User: The target is a 3-hydroxyacyl-ACP dehydratase from an unclassified Bacteroidota bacterium, possibly just one domain of it.

Target sequence: MLIENLFNIINKQKIAEGEFLINFNCNSKHIIFEGHFSNKPILPGVTMVQFVRESIEMLYNKKIKLISSKTVKFIHIIDPRIEQNLVLELKINYTDNNVYETRAIIKNDTTTFFQMRGNYAEF

Starting minibinder: MSKIKMTEKDRRFFRRLQRLLGIEIVKKRVKDNDDGTSTLIQYYKNDKGKLVVAFAALYDKDGKLYRVN

The predicted pose of the binder on its target:
């Protein structure tokens, strides 16, 4: 579980059916950042992929797993000491086949850091 | 020959990342890129026994780790 470990949820907002904004930051003192990288901590991209999954599980109170991904884009690095108010934007289409067709963006006011399109299924 | 200069700090970081995500790396492959950089690709087995990429670790021209995706 990265939520309440690496990531701190500040606020959750449903803006439309299947559309959510999650304000969050990173625990910049997390042990994962010790000594990496060289002169600044950088959030590993794979943790953002995991955060998307955990966020969907939290919003829908379900256990899910990624069954396919169309795109995963790591656009800009995140320094956890600087980025104090990140936003995860989720657009989820829940289908009759129990598939969560998901578009995810992690951004702040000026920068997009991460984009993903993937499909999740309950298990 | 790989240009990667794997340090003990790097190995510790990857062990911590594996524990944080609850995965075990079972295969590694190095891709040397045309611009002198390298990518260390690390794989785990999913719950169906298939190899899946866990991390792509980016090494600069001097063989130093600078980013993990």
């Amino acid at each position: 579980m990265l939520i309440e470990n690496l990531f701190n949820i500040i606020n959750k907002q449903k803006i439309a059916e299947g559309e959510f904004l999650i304000n969050f930051n990173c625990n910049s003192k997390h042990i994962i950042f010790e000594g990496h990288f060289s002169n600044k901590p950088i959030l590993p991209g794979v943790t953002m992929v995991q955060f998307v999954r955990e966020s969907i599980e939290m919003l829908y109170n379900k256990k899910i797993k990624l069954i396919s991904s169309k795109t995963v884009k790591f656009i800009h690095i995140i320094d956890p000491r600087i980025e104090q108010n990140l936003v995860l934007e989720l657009k989820i289409n829940y289908t009759d086949n129990n598939v969560y067709e998901t578009r995810a963006i992690i951004k702040n006011d000026t920068t997009t850091f991460f984009q993903m399109r993937g499909n999740y299924a309950e298990f | 020959m790989s240009k990667i200069k794997m340090t003990e700090k790097d190995r510790r970081f990857f062990r911590r990342l594996q524990r944080l995500l609850g995965i075990e790396i079972v295969k590694k492959r190095v891709k040397d890129n045309d611009d002198g950089t390298s990518t260390l690709i690390q794989y785990y087995k999913n719950d169906k026994g298939k190899l899946v990429v866990a991390f792509a670790a980016l090494y600069d021209k001097d063989g130093k780790l600078y980013r993990v995706n």

What is the site like?

Reply: It combines greasy target side chains, including Ile32, Phe37, Pro44 and Val46, with exposed backbone around Gly35 and Gly45. The binder's first helix lays Phe13, Leu17, Leu20 and Leu21 against it. The binder's last strand hydrogen-bonds through Val68 to target Gly45, and binder Asp47 forms a salt bridge with target Lys65. All structures and outcomes here are computed predictions, untested by experiment.

User: Each round makes swaps in the binder, starting from the running best. I'm tempted to drop the first variant, Leu17Gln, Leu20Phe, Leu65Met and Arg67His. Would I miss a better binder?

Reply: No, drop it; predicted binding declines sharply, and no reliable pose emerges. Binder Leu17 originally touches target Ile32, Pro44 and Val46, a greasy patch that may suit polar glutamine poorly. The other three swaps also alter contact residues, so the cause is uncertain.

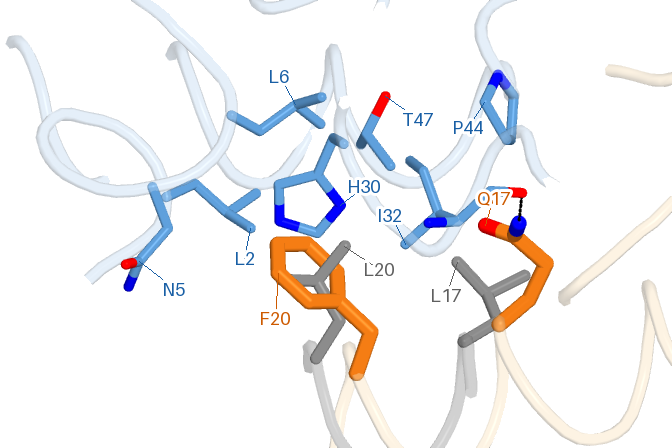
Leu20Phe and Leu17Gln near target Leu2, His30, Ile32 and Pro44, with old side chains gray, new ones orange and target residues blue. Each close-up shows one of several predicted models, with close polar atoms joined by dashes; the text counts only contacts that most of the models share.

User: True or false: Phe13Leu, Arg16Asn, Asp32Glu and Gln42Phe would cost the binder some binding.

Reply: False; it gains predicted binding and becomes the running best, carrying all four swaps forward. In the helix, Leu13 keeps target Ile32 and His36, trading Phe37 and Pro44 for Gly35. Asn16 only grazes target Ile31, giving up arginine's hydrogen bond there and its salt bridge to Glu34. Binder positions 32 and 42 make no lasting contact before or after, and binder Leu17 loses target Val46. These contacts don't explain the gain, and no single swap can be credited.

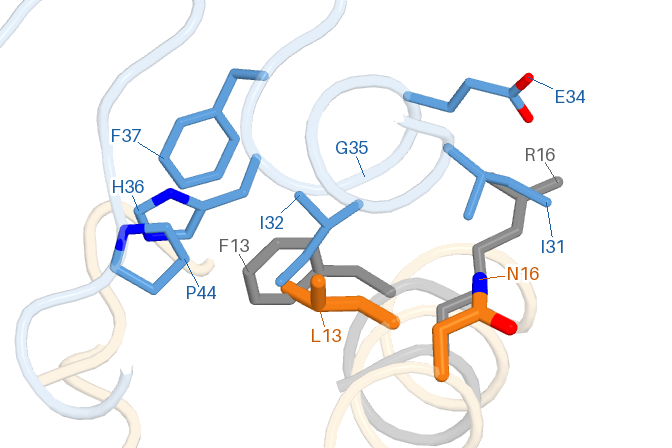
Phe13Leu and Arg16Asn near target Ile31, Ile32, Glu34, His36 and Phe37.

User: Do Lys9Leu, Leu17Tyr, Asp47Ser and Lys48Glu improve recognition of the target?

Reply: No, predicted recognition is far worse, with no dependable pose. Serine removes the charge that pairs with target Lys65, and tyrosine puts a large ring where leucine meets target Ile32. Either could matter.

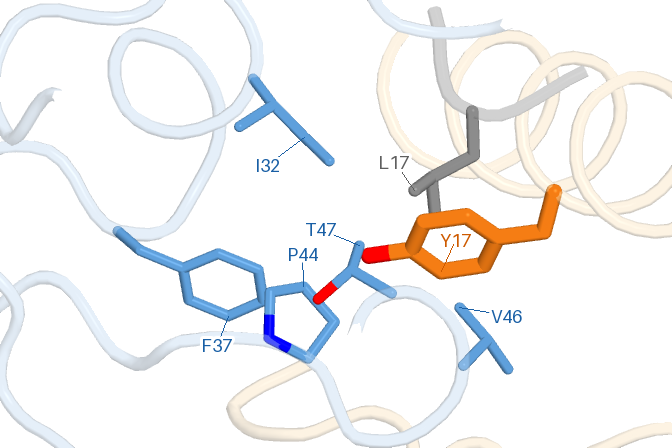
Leu17Tyr near target Ile32, Pro44 and Val46.

User: Claim: the Leu17Phe, Lys48His, Ala54Gln and Tyr66Leu variant binds better than the running best. Agree or disagree?

Reply: Disagree; it is predicted to bind far worse. Binder Phe17 adds target Pro44 and Val46 to its Ile32 contact, while His48, Gln54 and Leu66 touch little or nothing. Meanwhile, binder Leu13, Leu20 and Leu21 lose target Ile32, His30 and Gln50, respectively, so the helix may sit less well.

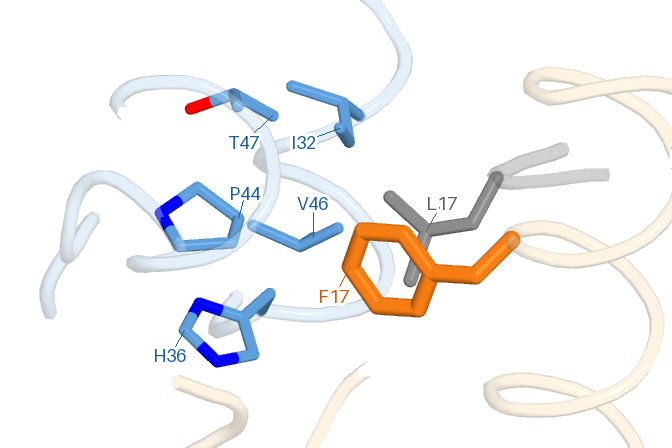
Leu17Phe beside target Ile32, His36, Pro44 and Val46.

User: Are Leu17Ile, Lys48Glu, Leu65Glu and Tyr66Phe likely to hurt the interaction?

Reply: Yes, the prediction is that they hurt it badly, leaving no trustworthy pose. Binder Leu65 rests on target Phe37, where a charged glutamate is plausibly a poor substitute. Isoleucine also reshapes the contact with target Ile32.

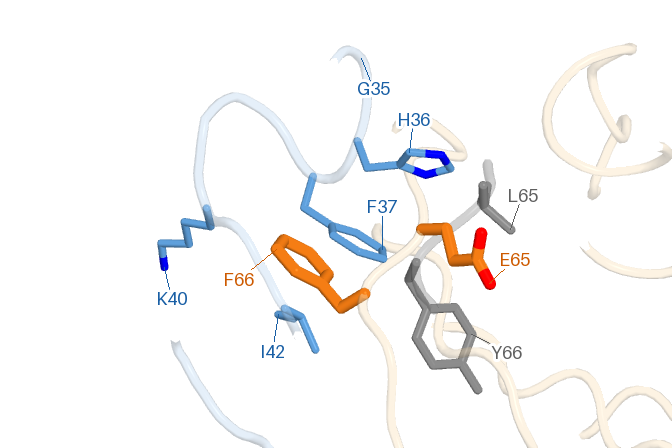
Tyr66Phe and Leu65Glu near target His36, Phe37 and Lys40.

User: After Lys9Glu, Leu17Lys, Asp47Arg and Arg67Ile, how well does it bind?

Reply: Much less well than before, by prediction, and its placement is uncertain. Arg47 would face target Lys65 with a like charge, and Lys17 would bring charge to greasy target Ile32. Both look unfavorable, though neither is tested alone.

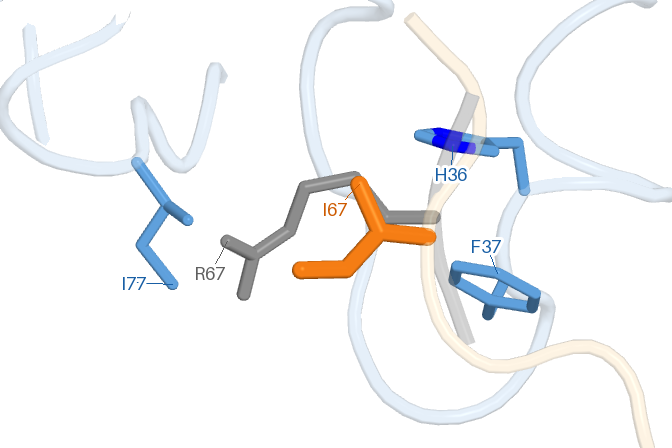
Arg67Ile, laid onto the earlier design's pose, near target His36, Phe37 and Ile77.

User: Would skipping Lys48Ala mean missing a better binder?

Reply: No, it is predicted to bind about the same, so the running best stays. Binder Lys48 sits in a loop near target Lys65, and alanine removes that pairing of positive charges without making a steady contact. The repulsion apparently costs little.

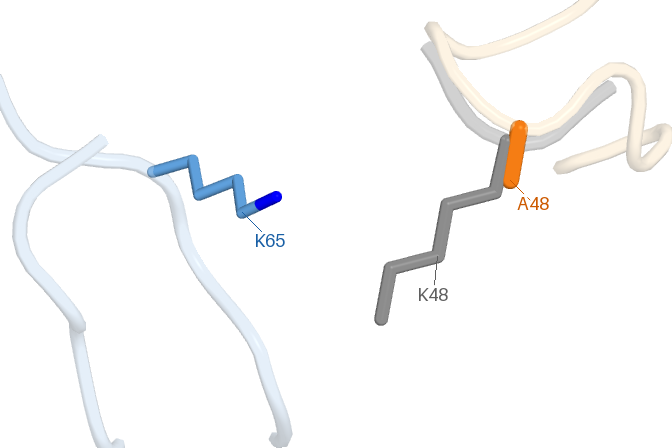
Lys48Ala near target Lys65.

User: True or false: Arg67Pro would cost some binding.

Reply: True, much of the predicted binding is lost, along with any reliable pose. Binder Arg67 lies against target Ile77. Proline removes that long side chain and constrains the backbone, which may distort the strand just where binder Val68 hydrogen-bonds to the target.

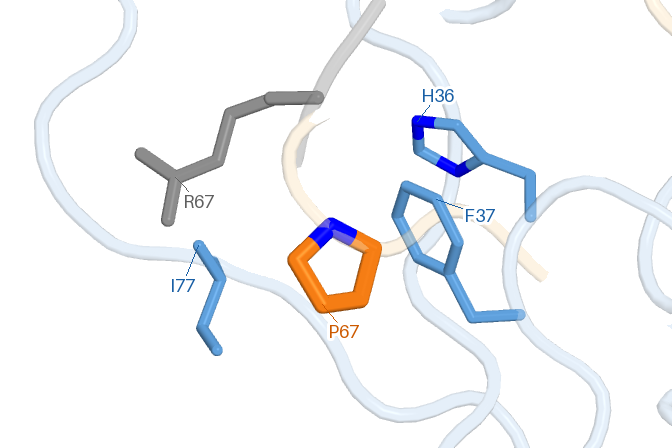
Arg67Pro, overlaid on the earlier design's pose, near target His36, Phe37 and Ile77.

User: Does Leu17Phe alone improve recognition?

Reply: No, modelled recognition worsens greatly. The ring reaches target Pro44 and Val46 as well as Ile32, leucine's partner, so the contacts don't explain the decline. Perhaps this spot needs leucine's particular shape. This swap could by itself account for the fourth round's result.

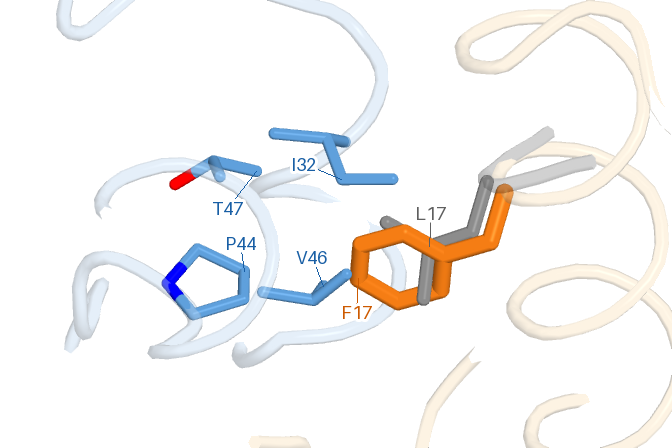
Leu17Phe alone, beside target Ile32, Pro44 and Val46.

User: Claim: Leu21Asn, Tyr66Asp, Val68Ile and Asn69Ser make a better binder. Agree?

Reply: Disagree; predicted binding is far worse, with no settled pose. Polar asparagine replaces the leucine covering target Val46 and Gln50. Two other swaps alter the strand end that meets target His36, Pro44 and Phe74, so either region could be responsible.

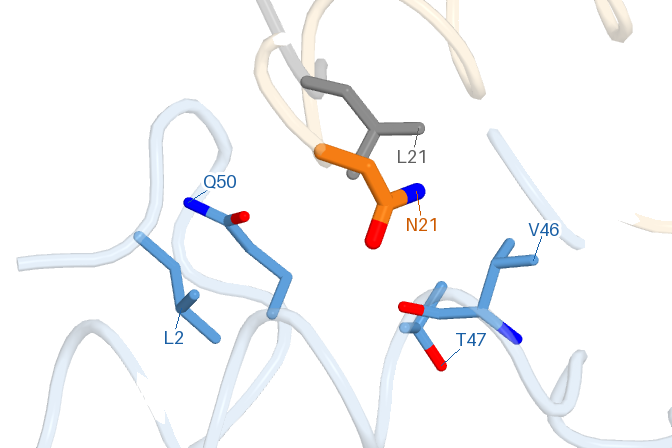
Leu21Asn near target Val46, Thr47 and Gln50.

User: Would Lys9Arg, Asp47Glu, Ala54Glu and Val68Ala hurt the interaction?

Reply: Yes, severely in the prediction, which finds no convincing pose. The first two swaps preserve charge but change reach. Glu54 adds charge near target Val46, and Ala68 offers less surface to target His36 and Pro44. Their effects can't be separated.

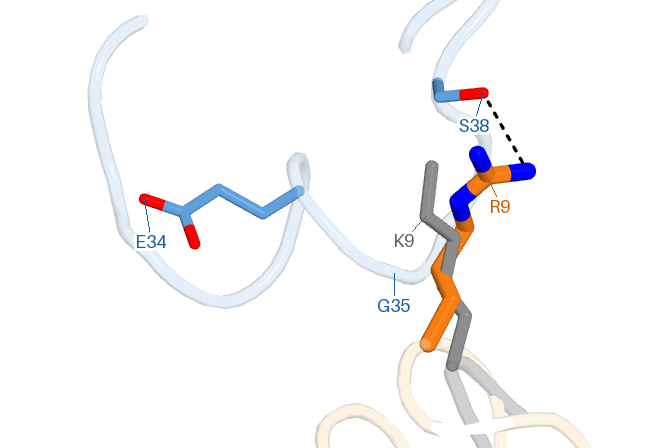
Lys9Arg near target Glu34, Gly35 and Ser38.

User: How well does it bind after Leu20Ile, Leu21Ile, Leu65Tyr and Asn69His?

Reply: Much less well, the prediction suggests, and no pose is dependable. The two helix leucines cover target Leu2, His30, Val46 and Gln50. Isoleucine is similarly greasy but branches nearer the backbone, so shape may matter, as may the new rings replacing contacts with target Phe37 and Phe74.

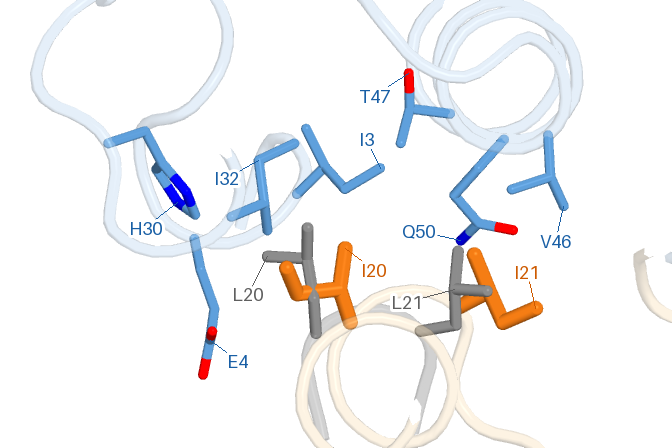
Leu20Ile and Leu21Ile near target His30, Ile32, Val46 and Gln50.

User: If I drop Val68Glu from the panel, do I miss a better binder?

Reply: No, drop it; computed binding falls steeply, with no credible pose. Binder Val68 nestles against target His36 and Pro44 while its backbone hydrogen-bonds to target His36 and Gly45. A small, greasy, strand-favoring side chain seems to suit this spot, whereas glutamate would probably bury a charge.

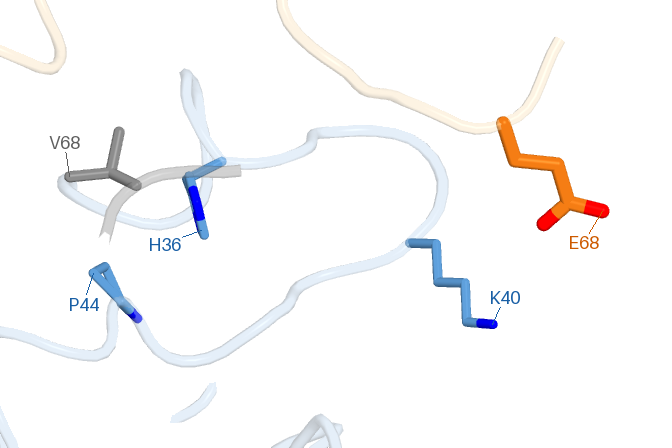
Val68Glu, laid onto the earlier design's pose, near target His36, Lys40 and Pro44.

User: True or false: Leu13Ala, Leu20Phe, Leu21Glu and Phe55Leu would cost binding.

Reply: True, the predicted loss is large and the pose unresolved. Alanine shortens the side chain covering target Ile32, Gly35 and His36. Binder Leu21 and Phe55 both touch target Val46, and one becomes charged while the other shrinks. Together, these swaps probably strip away too much greasy contact.

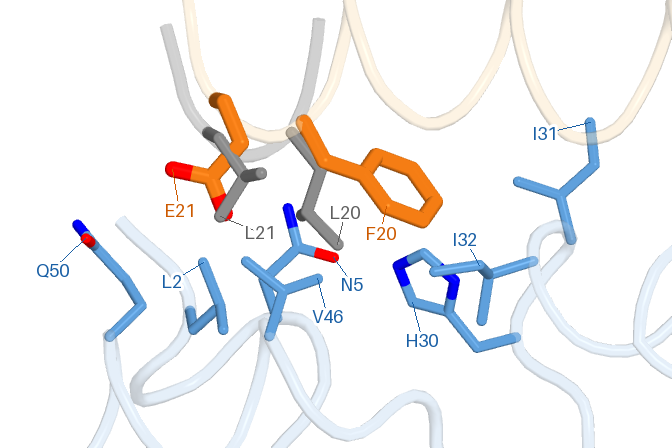
Leu20Phe and Leu21Glu, overlaid on the earlier design's pose, near target Leu2, His30, Val46 and Gln50.

User: Do Lys9Tyr, Leu20Trp, Arg67Gln and Asn69Asp improve recognition?

Reply: No, predicted recognition is much worse, and the pose shifts. Binder Tyr9 extends beyond target Gly35 to Phe33 and Glu34, and hydrogen-bonds to target Ile42's backbone. Binder Trp20 trades target Leu2 and His30 for Ile3, Leu6, Thr47 and Gln50. Binder Gln67 and Asp69 keep their partners, but binder Leu13, Leu21 and Leu65 lose target His36, Gln50 and Phe37, respectively. The big rings may gain their contacts by displacing the binder.

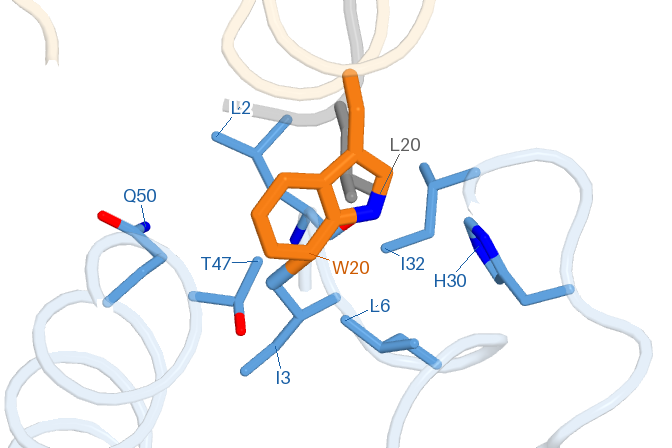
Leu20Trp among target Leu2, Ile3, Leu6, His30, Thr47 and Gln50.

User: Claim: Leu13Ala, Leu17Ile, Leu21Val and Phe55Asp beat the running best. Agree?

Reply: Disagree; modelled binding is far worse, with no firm placement. Three helix leucines shrink or change shape, and aspartate replaces the ring against target Val46. That plausibly leaves both Val46 and target Ile32 poorly covered.

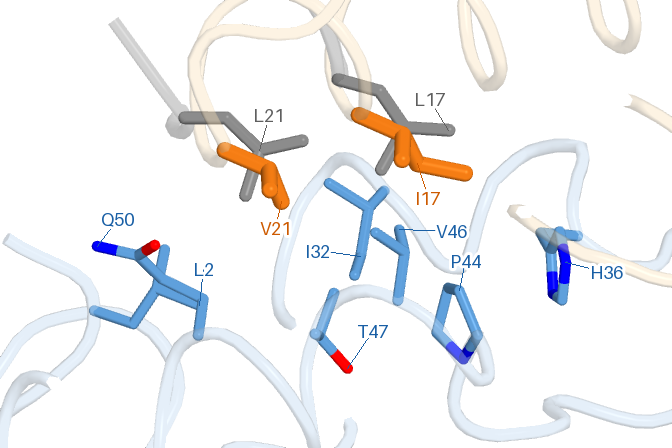
Leu17Ile and Leu21Val near target Ile32, Val46 and Gln50.

User: Are Leu20Gln, Phe55Tyr, Leu65Phe and Arg67Tyr likely to hurt?

Reply: Yes, they are expected to hurt greatly, and no reliable pose appears. Glutamine makes the contact with target Leu2 and His30 polar, while the others change what meets target Val46, Phe37 and Ile77. No one swap can be blamed.

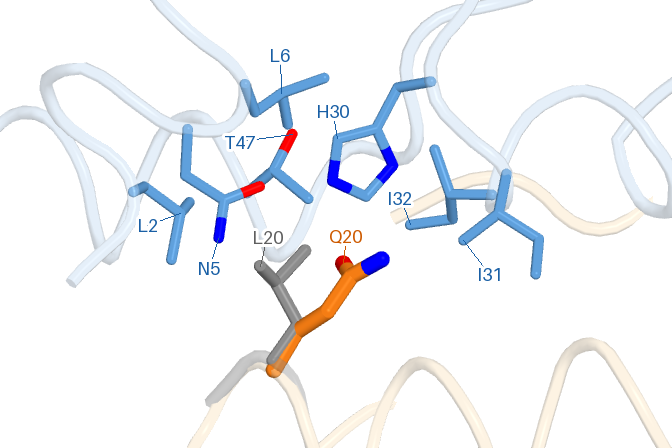
Leu20Gln, laid onto the earlier design's pose, near target Leu2, His30 and Ile32.

User: After Ala56Glu, how well does it bind?

Reply: Probably better than before, according to the prediction, so it becomes the running best. Neither alanine nor glutamate at this position in the binder's third strand makes steady contact with the target, so the contacts don't explain the gain. An effect on the binder's own fold or overall charge is possible.

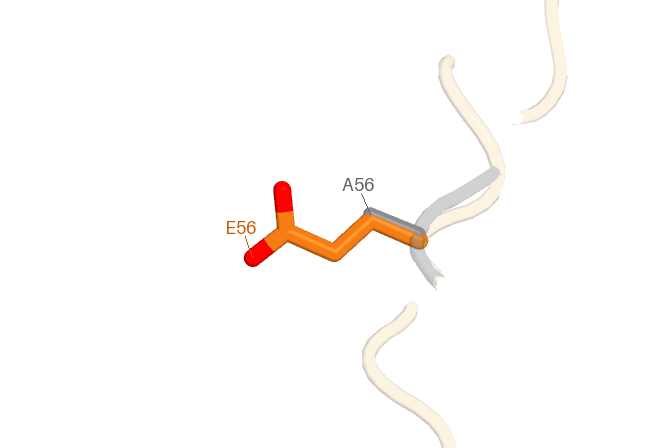
Ala56Glu, with no target residue close enough to be drawn.

User: Which design is best overall?

Reply: The one carrying Phe13Leu, Arg16Asn, Asp32Glu, Gln42Phe and Ala56Glu. It is predicted to bind far better than the start, with a confidently modelled interface.

Final sequence: MSKIKMTEKDRRLFRNLQRLLGIEIVKKRVKENDDGTSTLIFYYKNDKGKLVVAFEALYDKDGKLYRVN

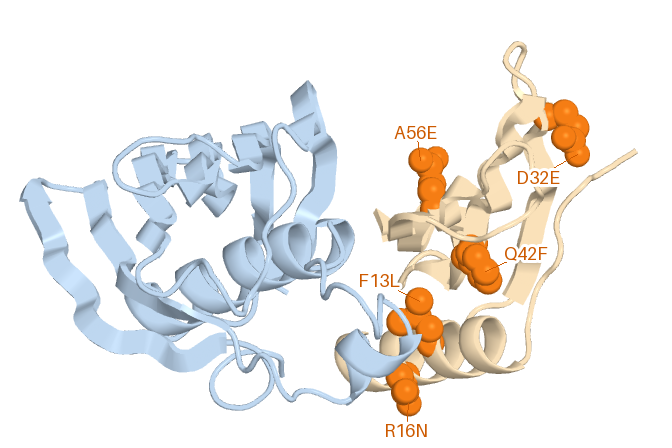
The final complex, with the target pale blue, the binder pale orange and side chains that differ from the start as orange spheres.

User: What does this target want from a binder?

Reply: The predictions favor a helix with leucines at binder positions 13, 17, 20 and 21, covering target Ile32, His36, Leu2, His30, Val46 and Gln50. Binder Lys9 rests on target Gly35, Phe55 on Val46 and Leu65 on Phe37, while binder Asp47 supplies a negative charge for target Lys65. They also favor a last strand with Val68 hydrogen-bonding through its backbone to target His36 and Gly45, flanked by binder Arg67 on target Ile77 and Asn69 on target Phe74.

In the binder, single swaps favor glutamate at 56, tolerate alanine at 48, and argue against phenylalanine at 17, proline at 67 and glutamate at 68. The other preferences rest on contacts and grouped swaps, so they are less certain. Those suggest keeping polar residues off the greasy contacts and avoiding added bulk on the helix, even when it touches more of the target.